# Substitutions in a minibinder against an Aeromonas caviae cysteine hydrolase family protein

The starting design is a 94-residue minibinder that lays its second and third helices across a patch of loops and short helices on a cysteine hydrolase family protein from Aeromonas caviae.

Target sequence: MSSLSRPALLIIDIQVGLLHGPEAPHAGAETLANINRLSQAARSAALPVLAVRHTGPAGSPIAAGSPFWQLAPELVVGEADRVFDKQRPSAFHGTGLDGWLKEDGVQTLIVTGMKTQYCIDTTCRAAADLGYTVVLVSDAHTCMDTPLLTAPPDHRPSQRHPGRPLRAADEQRRGVRGARPHP

Starting binder: GLDEVDRRVEAALAAVRRRDRGGRFRFTIIALEQIQWIARQLRRGVPGFEATLAFLRRFAEMVARREPDPEIRRILERAIDRFFPVLEEEARRR

Co-folded model of the target and the binder:
Amino acid sequence: MSSLSRPALLIIDIQVGLLHGPEAPHAGAETLANINRLSQAARSAALPVLAVRHTGPAGSPIAAGSPFWQLAPELVVGEADRVFDKQRPSAFHGTGLDGWLKEDGVQTLIVTGMKTQYCIDTTCRAAADLGYTVVLVSDAHTCMDTPLLTAPPDHRPSQRHPGRPLRAADEQRRGVRGARPHP
Amino acid sequence: GLDEVDRRVEAALAAVRRRDRGGRFRFTIIALEQIQWIARQLRRGVPGFEATLAFLRRFAEMVARREPDPEIRRILERAIDRFFPVLEEEARRR
């Protein structure tokens, strides 16, 4: 929280069909609980929370408007949270994400979400290329076997393929660190 | 046909919703809603649903297998057995 320049929390692809489908990640409920704890902390600190849905083509399980495409009902979404859609692995491609983060003065992007190596990894690399400090929270993304790391709430740095861009400023492996504990 | 699937799924949704408290049956409702949504897309001529129906069948079967309430489980099992043959045939024709 206070040890990071103004951060925003990005939640990637926590959608019904991806979270609960036949190819659901192991420990998805635990990851979701961690994401909800982080998002509540972010809202309590008046920090931006954004959730992106991956939208597949017509006929796909996660085509726009399908029940599977919707955000998972267990994900807590606040009234001020921004929900937006993407069609490519990067949450920046073809979206307003960069503009919204800059408008809000965000310099650090805390990335959480579903387990696809492409969406989380690609978004983190795009964010780093755009100049954001990127924090990947290991127990709040699909690699559930990696321990959580972070200052503002975690505990062991993840060394297992967290998908972090290497060009960003230091990340505090752990989601949230700083003045622990906090709500 | 597809109109019959839509109508029967709506009846199934109503029955499940009457018993639902606190979102207890949300995944049964989601499975039924996805069946209905696909039926509506197929009626509109949208192609590409064959793989999606295989995905949905596995989802619905998983939800039914885990549902302890026998009445709700039965509703979903009947929906799987009755509606997927229709949806799969219609998807092949697109």
């Amino acid at each position: 929280m206070s040890s990071l320049s103004r951060p925003a929390l990005l939640i990637i692809d926590i959608q019904v069909g991806l979270l609960h489908g036949p190819e659901a990640p192991h420990a998805g409920a635990e990851t979701l609980a961690n994401i909800n704890r982080l998002s509540q902390a972010a809202r309590s600190a008046a920090l931006p929370v954004l959730a992106v849905r991956h939208t597949g083509p017509a006929g796909s399980p996660i085509a726009a408007g399908s029940p599977f495409w919707q955000l998972a009902p267990e994900l807590v979404v606040g009234e001020a949270d921004r929900v937006f859609d993407k069609q490519r692995p990067s949450a920046f491609h073809g979206t307003g994400l960069d503009g919204w983060l800059k408008e809000d003065g965000v310099q650090t992007l805390i990335v959480t979400g579903m387990k696809t190596q492409y969406c989380i990894d690609t978004t983190c690399r795009a964010a780093a290329d755009l100049g954001y400090t990127v924090v990947l929270v290991s127990d709040a993304h699909t690699c559930m076997d990696t321990p959580l790391l972070t200052a503002p709430p975690d505990h062991r740095p993840s060394q297992r393929h967290p998908g972090r861009p290497l060009r960003a400023a230091d990340e505090q492996r752990r989601g949230v660190r700083g003045a622990r504990p906090h709500p | 046909g597809l109109d019959e699937v839509d109508r029967r799924v709506e009846a199934a949704l109503a029955a499940v919703r009457r018993r639902d408290r606190g979102g207890r049956f949300r995944f049964t409702i989601i499975a039924l809603e996805q069946i209905q949504w696909i039926a509506r897309q197929l009626r509109r001529g949208v192609p590409g649903f064959e793989a999606t129906l295989a995905f949905l069948r596995r989802f619905a079967e998983m939800v039914a297998r885990r549902e302890p309430d026998p009445e709700i489980r039965r509703i979903l099992e009947r929906a799987i057995d009755r509606f997927f043959p229709v949806l799969e045939e219609e998807a092949r024709r697109r």

Binder helix 2 sets I30, E33, Q34 and W37 around target P67 and F68, while helix 3 stretches from target G59 to target H20. Residues belong to the binder unless marked as the target's. All structures and binding changes here are computational predictions rather than observations. Each step modifies the incumbent, the best design so far.

## Step 1: T52Y and F55V

In helix 3, T52 hydrogen-bonds to the backbone of target G59 and touches target S60 and P61, while F55 covers target G17, G21, P22, P61 and F68. Versus the incumbent, this variant is predicted to be a far weaker binder, and it is dropped. No reliable pose emerges. Tyrosine may crowd the loop while valine leaves a gap, but their effects cannot be separated here.

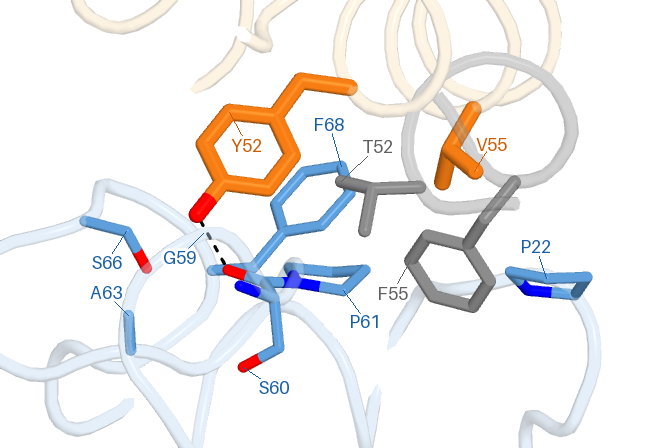
T52Y and F55V near target P22, G59, P61 and F68, with old side chains gray, new ones orange and target residues blue. In every panel, a dashed line is a polar contact in that particular model; only those that persist from model to model count as bonds in the text.

## Step 2: A51E

A51, in helix 3, makes no lasting contact with the target. With A51E, the binder is expected to grip better, and the substitution is kept. E51 makes no lasting contact either, so the contacts do not explain the gain.

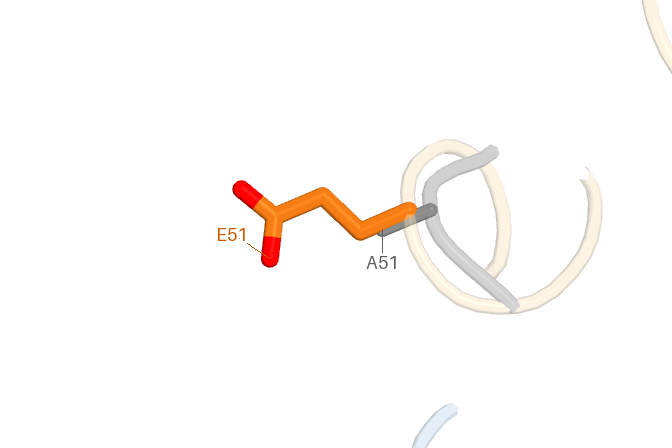
A51E, with no target residue close enough to be drawn.

## Step 3: F55Q

F55 now rests against target G21, P22, P61 and F68. The affinity prediction for F55Q is a steep decline, so phenylalanine stays. The variant cannot be placed with confidence. In this arrangement, a flexible polar amide is probably a poor replacement for a ring lying among prolines and another aromatic.

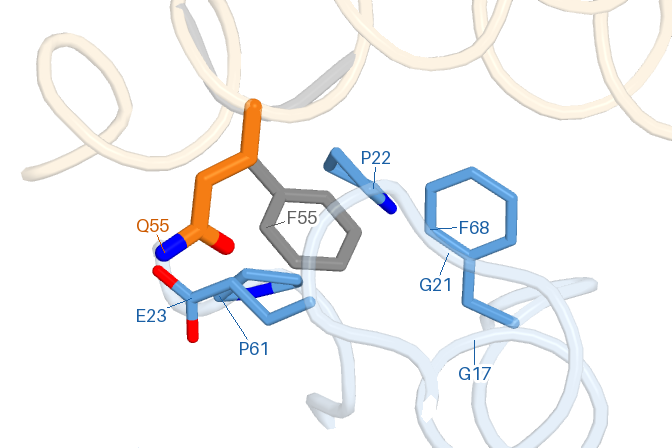
F55Q laid onto the earlier design's pose, near target G21, P22, P61 and F68.

## Step 4: Q34I

Q34, in helix 2, lies against target P67 and F68 and hydrogen-bonds to the latter's backbone. When Q34I is introduced, modelled binding declines, and the incumbent stands. Isoleucine touches both residues but cannot make the hydrogen bond, which is the likely cost. T52 also loses target S60, and F55 loses target G21.

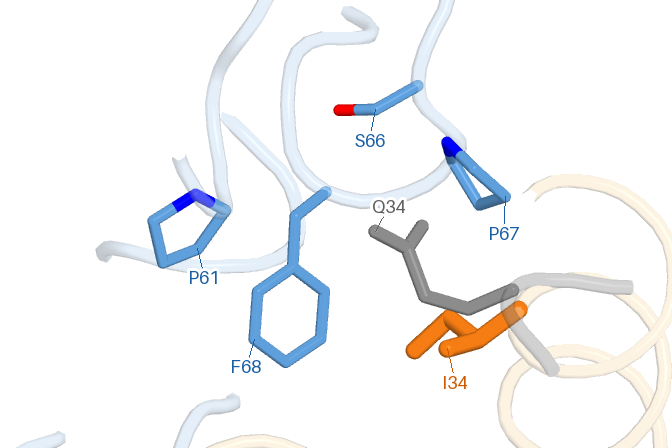
Q34I beside target P61, S66, P67 and F68.

## Step 5: F27L

F27, in helix 2, leans on target H20. Versus the incumbent, the F27L variant is predicted to be about as good a binder, and it is not adopted. Leucine still reaches target H20, suggesting that a nonaromatic hydrophobe can serve for this contact.

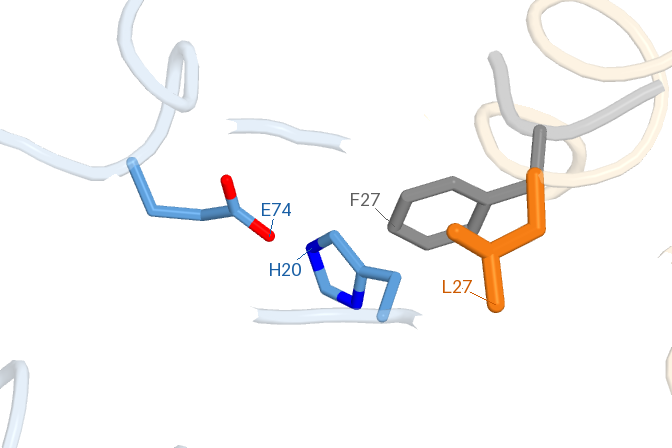
F27L beside target H20 and E74.

## Step 6: M62L

M62, in helix 3, only grazes target H20 and G21. With M62L, the computed grip is worse, so methionine remains. Leucine has no persistent contact, perhaps because its shorter, branched side chain lacks methionine's reach.

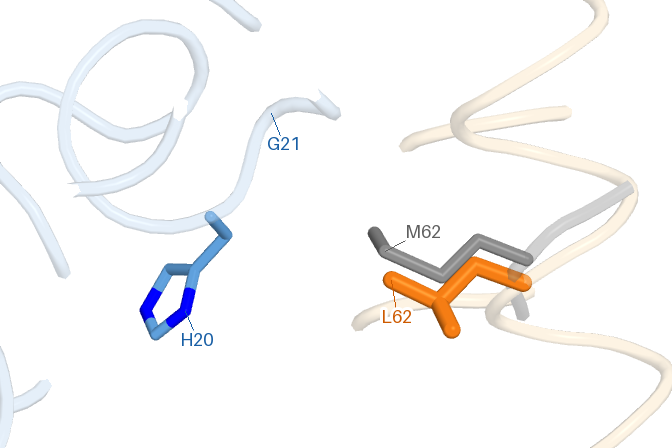
M62L near target H20 and G21.

## Step 7: F55V

This time valine is tried alone at F55, which contacts target G21, P22, P61 and F68. Predicted affinity falls below the incumbent's, and the substitution is discarded. V55 keeps the two target prolines but misses target G21 and F68. It is hydrophobic, yet apparently too small to span the patch.

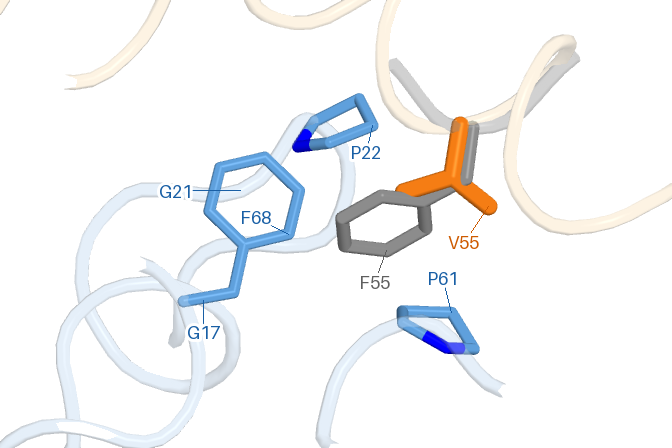
F55V among target G21, P22, P61 and F68.

## Step 8: L56F

L56, in helix 3, sits against target F68. When L56F goes into the incumbent, binding is predicted to decline, and leucine is retained. F56 touches both target P61 and F68, and M62 gains target G21, but T52 loses target S60. The bulkier ring may disturb how the helix seats, so added contacts need not mean a better fit.

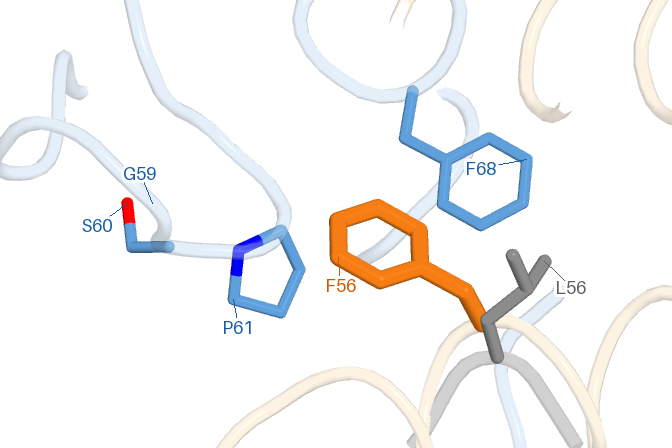
L56F beside target G59, S60, P61 and F68.

## Step 9: V46Q and L56H

V46, in a loop, brushes target A58 and G59, while L56 contacts target F68. Versus the incumbent, this variant is predicted to be a far stronger binder, and both substitutions carry forward.

Q46 only skims target A58. H56 hydrogen-bonds to the backbone of target G59 and rests on target P61. Elsewhere, F27 gains target P73 and E74, and I30 gains target P67, while T52 loses target P61 and F55 loses target G21 and F68. Histidine offers the exposed loop backbone a polar partner, a plausible source of the gain, although neither substitution is tested alone.

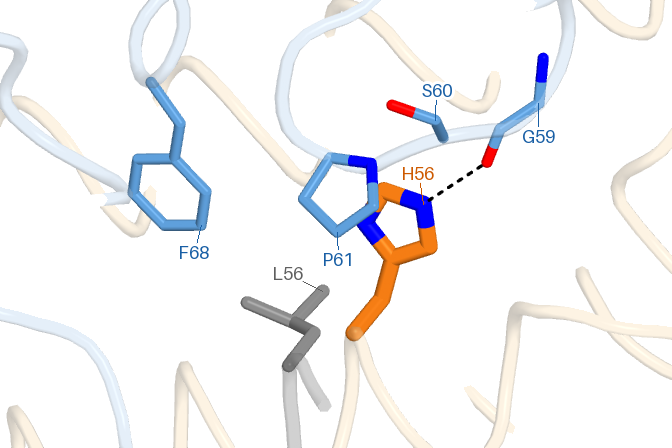
L56H beside target G59, S60, P61 and F68.

## Step 10: F49L

F49, in helix 3, lies over target G59. With F49L, the binder is expected to grip far worse, so F49 stays. Leucine still touches target G59, Q46 settles against target A58 and G59, and T52 regains target P61. However, I30 loses target P67 and F68, and E33 loses target P67. A flat ring suits glycine's exposed backbone, and may set the angle that keeps helix 2 engaged.

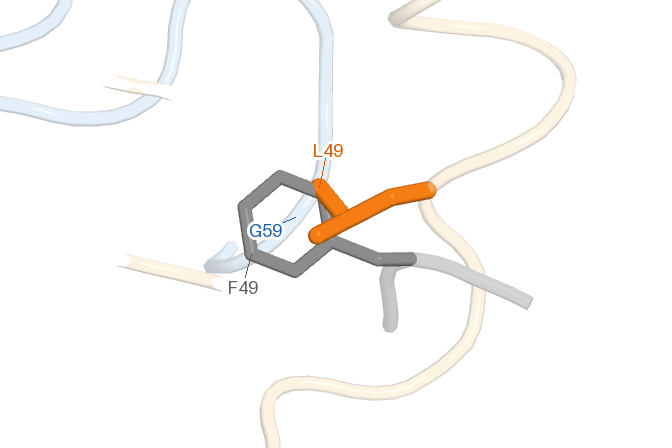
F49L beside target G59.

## Step 11: F27Q

F27 now contacts target H20, P73 and E74. The affinity prediction for F27Q is a decline, leaving the incumbent in place. Q27 still touches target H20 and hydrogen-bonds to target H20 and E74, but it gives up target P73, and M62 loses target P22. Hydrogen bonds that compete with water may not repay the lost hydrophobic packing.

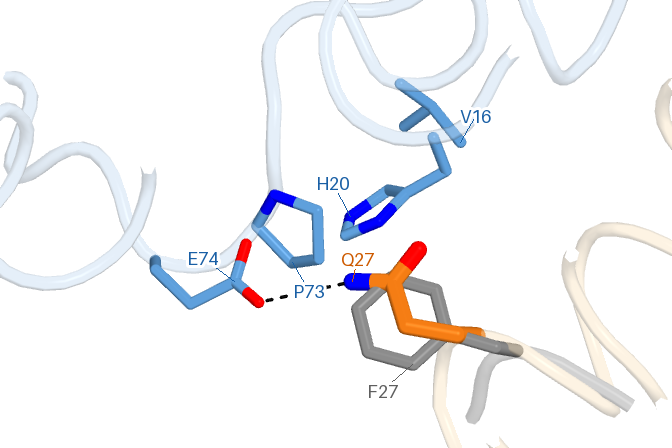
F27Q among target V16, H20, P73 and E74.

## Step 12: R66H

R66, in helix 3, hydrogen-bonds to the backbone of target H20. When R66H is introduced, computed binding declines, and arginine is kept. H66 makes no stable contact, and F59 loses target G17. Histidine is probably too short to reach the same backbone.

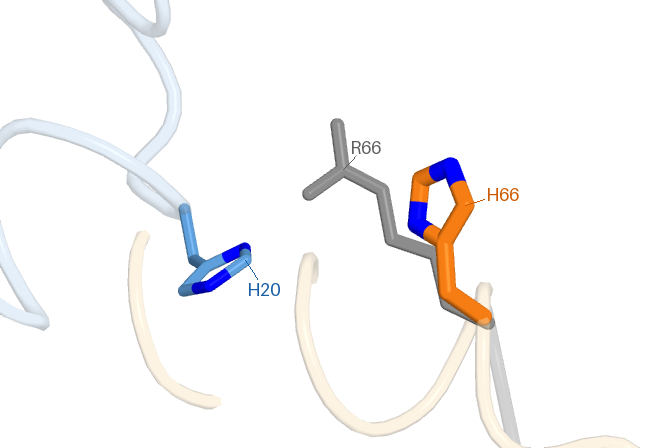
R66H near target H20.

## Step 13: I30A and F49L

I30, in helix 2, nestles among target V16, P67, F68 and P73, and F49 covers target G59. Versus the incumbent, this variant is predicted to be much weaker, and it is rejected. It has no trustworthy pose. Alanine may leave a hydrophobic cavity, but F49L is already very costly alone, so the share due to I30A is unknown.

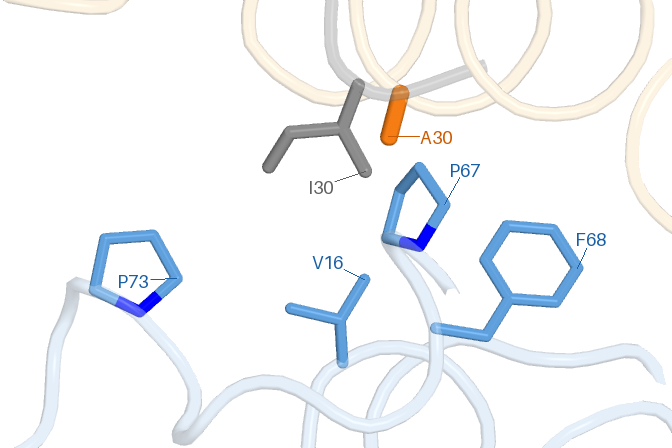
I30A among target V16, P67, F68 and P73.

## Step 14: E33L and W37N

In helix 2, E33 touches target P67, and W37 spreads over target A63, G65, S66 and P67. With both substitutions, the modelled grip is far worse, and neither is kept. No convincing bound arrangement appears. Losing tryptophan's broad surface is a reasonable suspect, though E33L could also contribute.

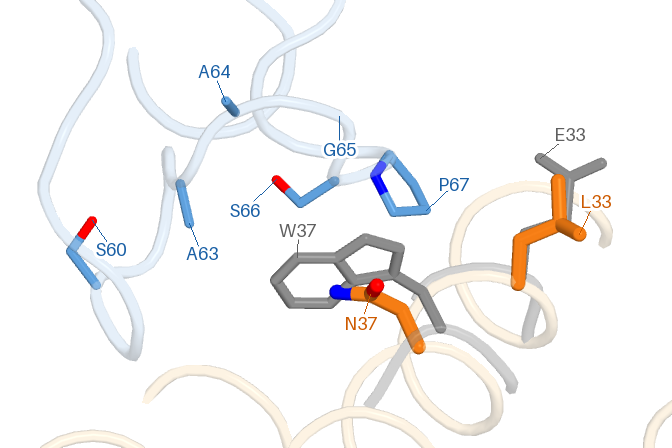
E33L and W37N near target A63, G65, S66 and P67.

## Step 15: F55Q

In the present incumbent, F55 touches target P22 and P61. Predicted affinity improves with F55Q, and this variant takes over. Q55 keeps only target P61. A31 and V63 gain target F68 and H56 gains target S60, while W37 loses target A63.

The same substitution was very costly in step 3. Since V46Q and L56H arrived, however, the ring has lost its hold on target G21 and F68. With less packing to sacrifice, replacing it may let both helices settle around target F68.

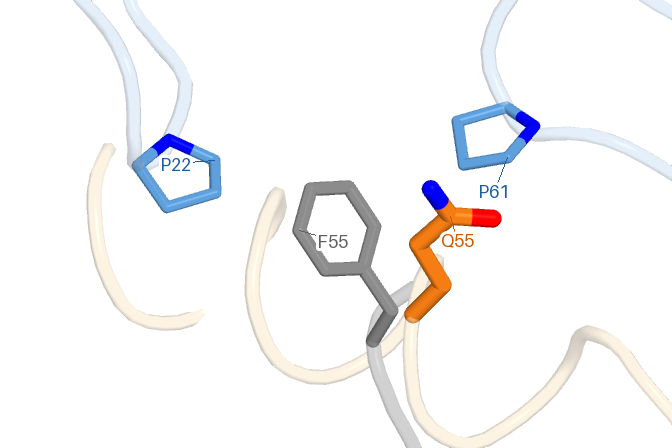
F55Q beside target P22 and P61.

## Step 16: Q46R and F49M

Loop residue Q46 has no lasting target contact, while F49 rests on target G59. When both substitutions enter the incumbent, predicted binding declines sharply, and they are dropped. The pose is too uncertain to read. Losing the ring at position 49 would fit step 10, but an effect of the added arginine cannot be excluded.

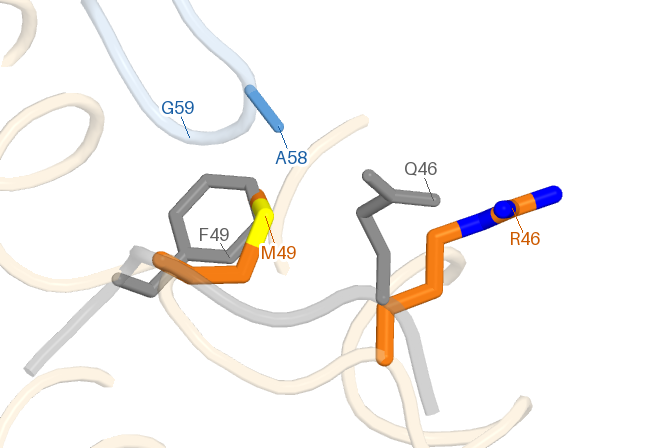
Q46R and F49M laid onto the earlier design's pose, near target A58 and G59.

## The resulting design and what the target favors

The best design comes from step 15 and carries V46Q, A51E, F55Q and L56H. It is predicted to bind far better than the start, with a confidently modelled interface.

Final binder: GLDEVDRRVEAALAAVRRRDRGGRFRFTIIALEQIQWIARQLRRGQPGFEETLAQHRRFAEMVARREPDPEIRRILERAIDRFFPVLEEEARRR

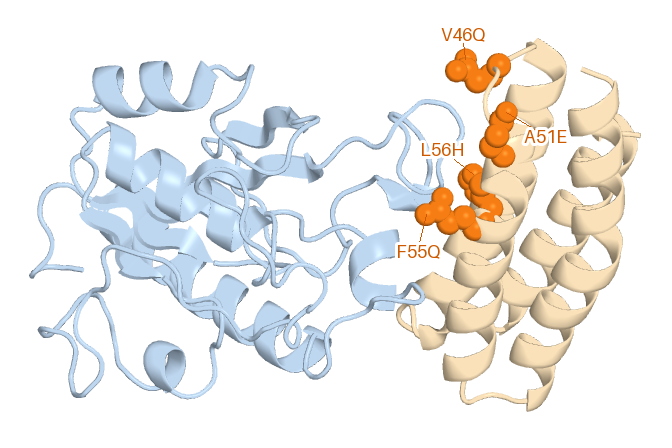
The final complex, with the target pale blue, the binder pale orange and side chains that differ from the start as orange spheres.

On helix 2, the predictions favor a sizeable hydrophobe at position 27 against target H20, and a glutamine at 34 that combines packing with a hydrogen bond to the backbone of target F68. I30, E33 and W37 complete the cover around target P67, though their individual contributions are untested.

On helix 3, they favor an aromatic ring at 49 over target G59, with T52 and H56 as polar partners for that glycine's backbone. F59 spans target P22, P61 and F68, while the long side chains of M62 and R66 reach the stretch from target H20 to P22. Glutamate is preferred at 51 for reasons the contacts do not reveal.

The predictions disfavor leucine at 49 or 62, isoleucine at 34, glutamine at 27, phenylalanine at 56 and histidine at 66. Position 55 depends on its surroundings: phenylalanine is favored while it reaches target F68, and glutamine once Q46 and H56 are in place.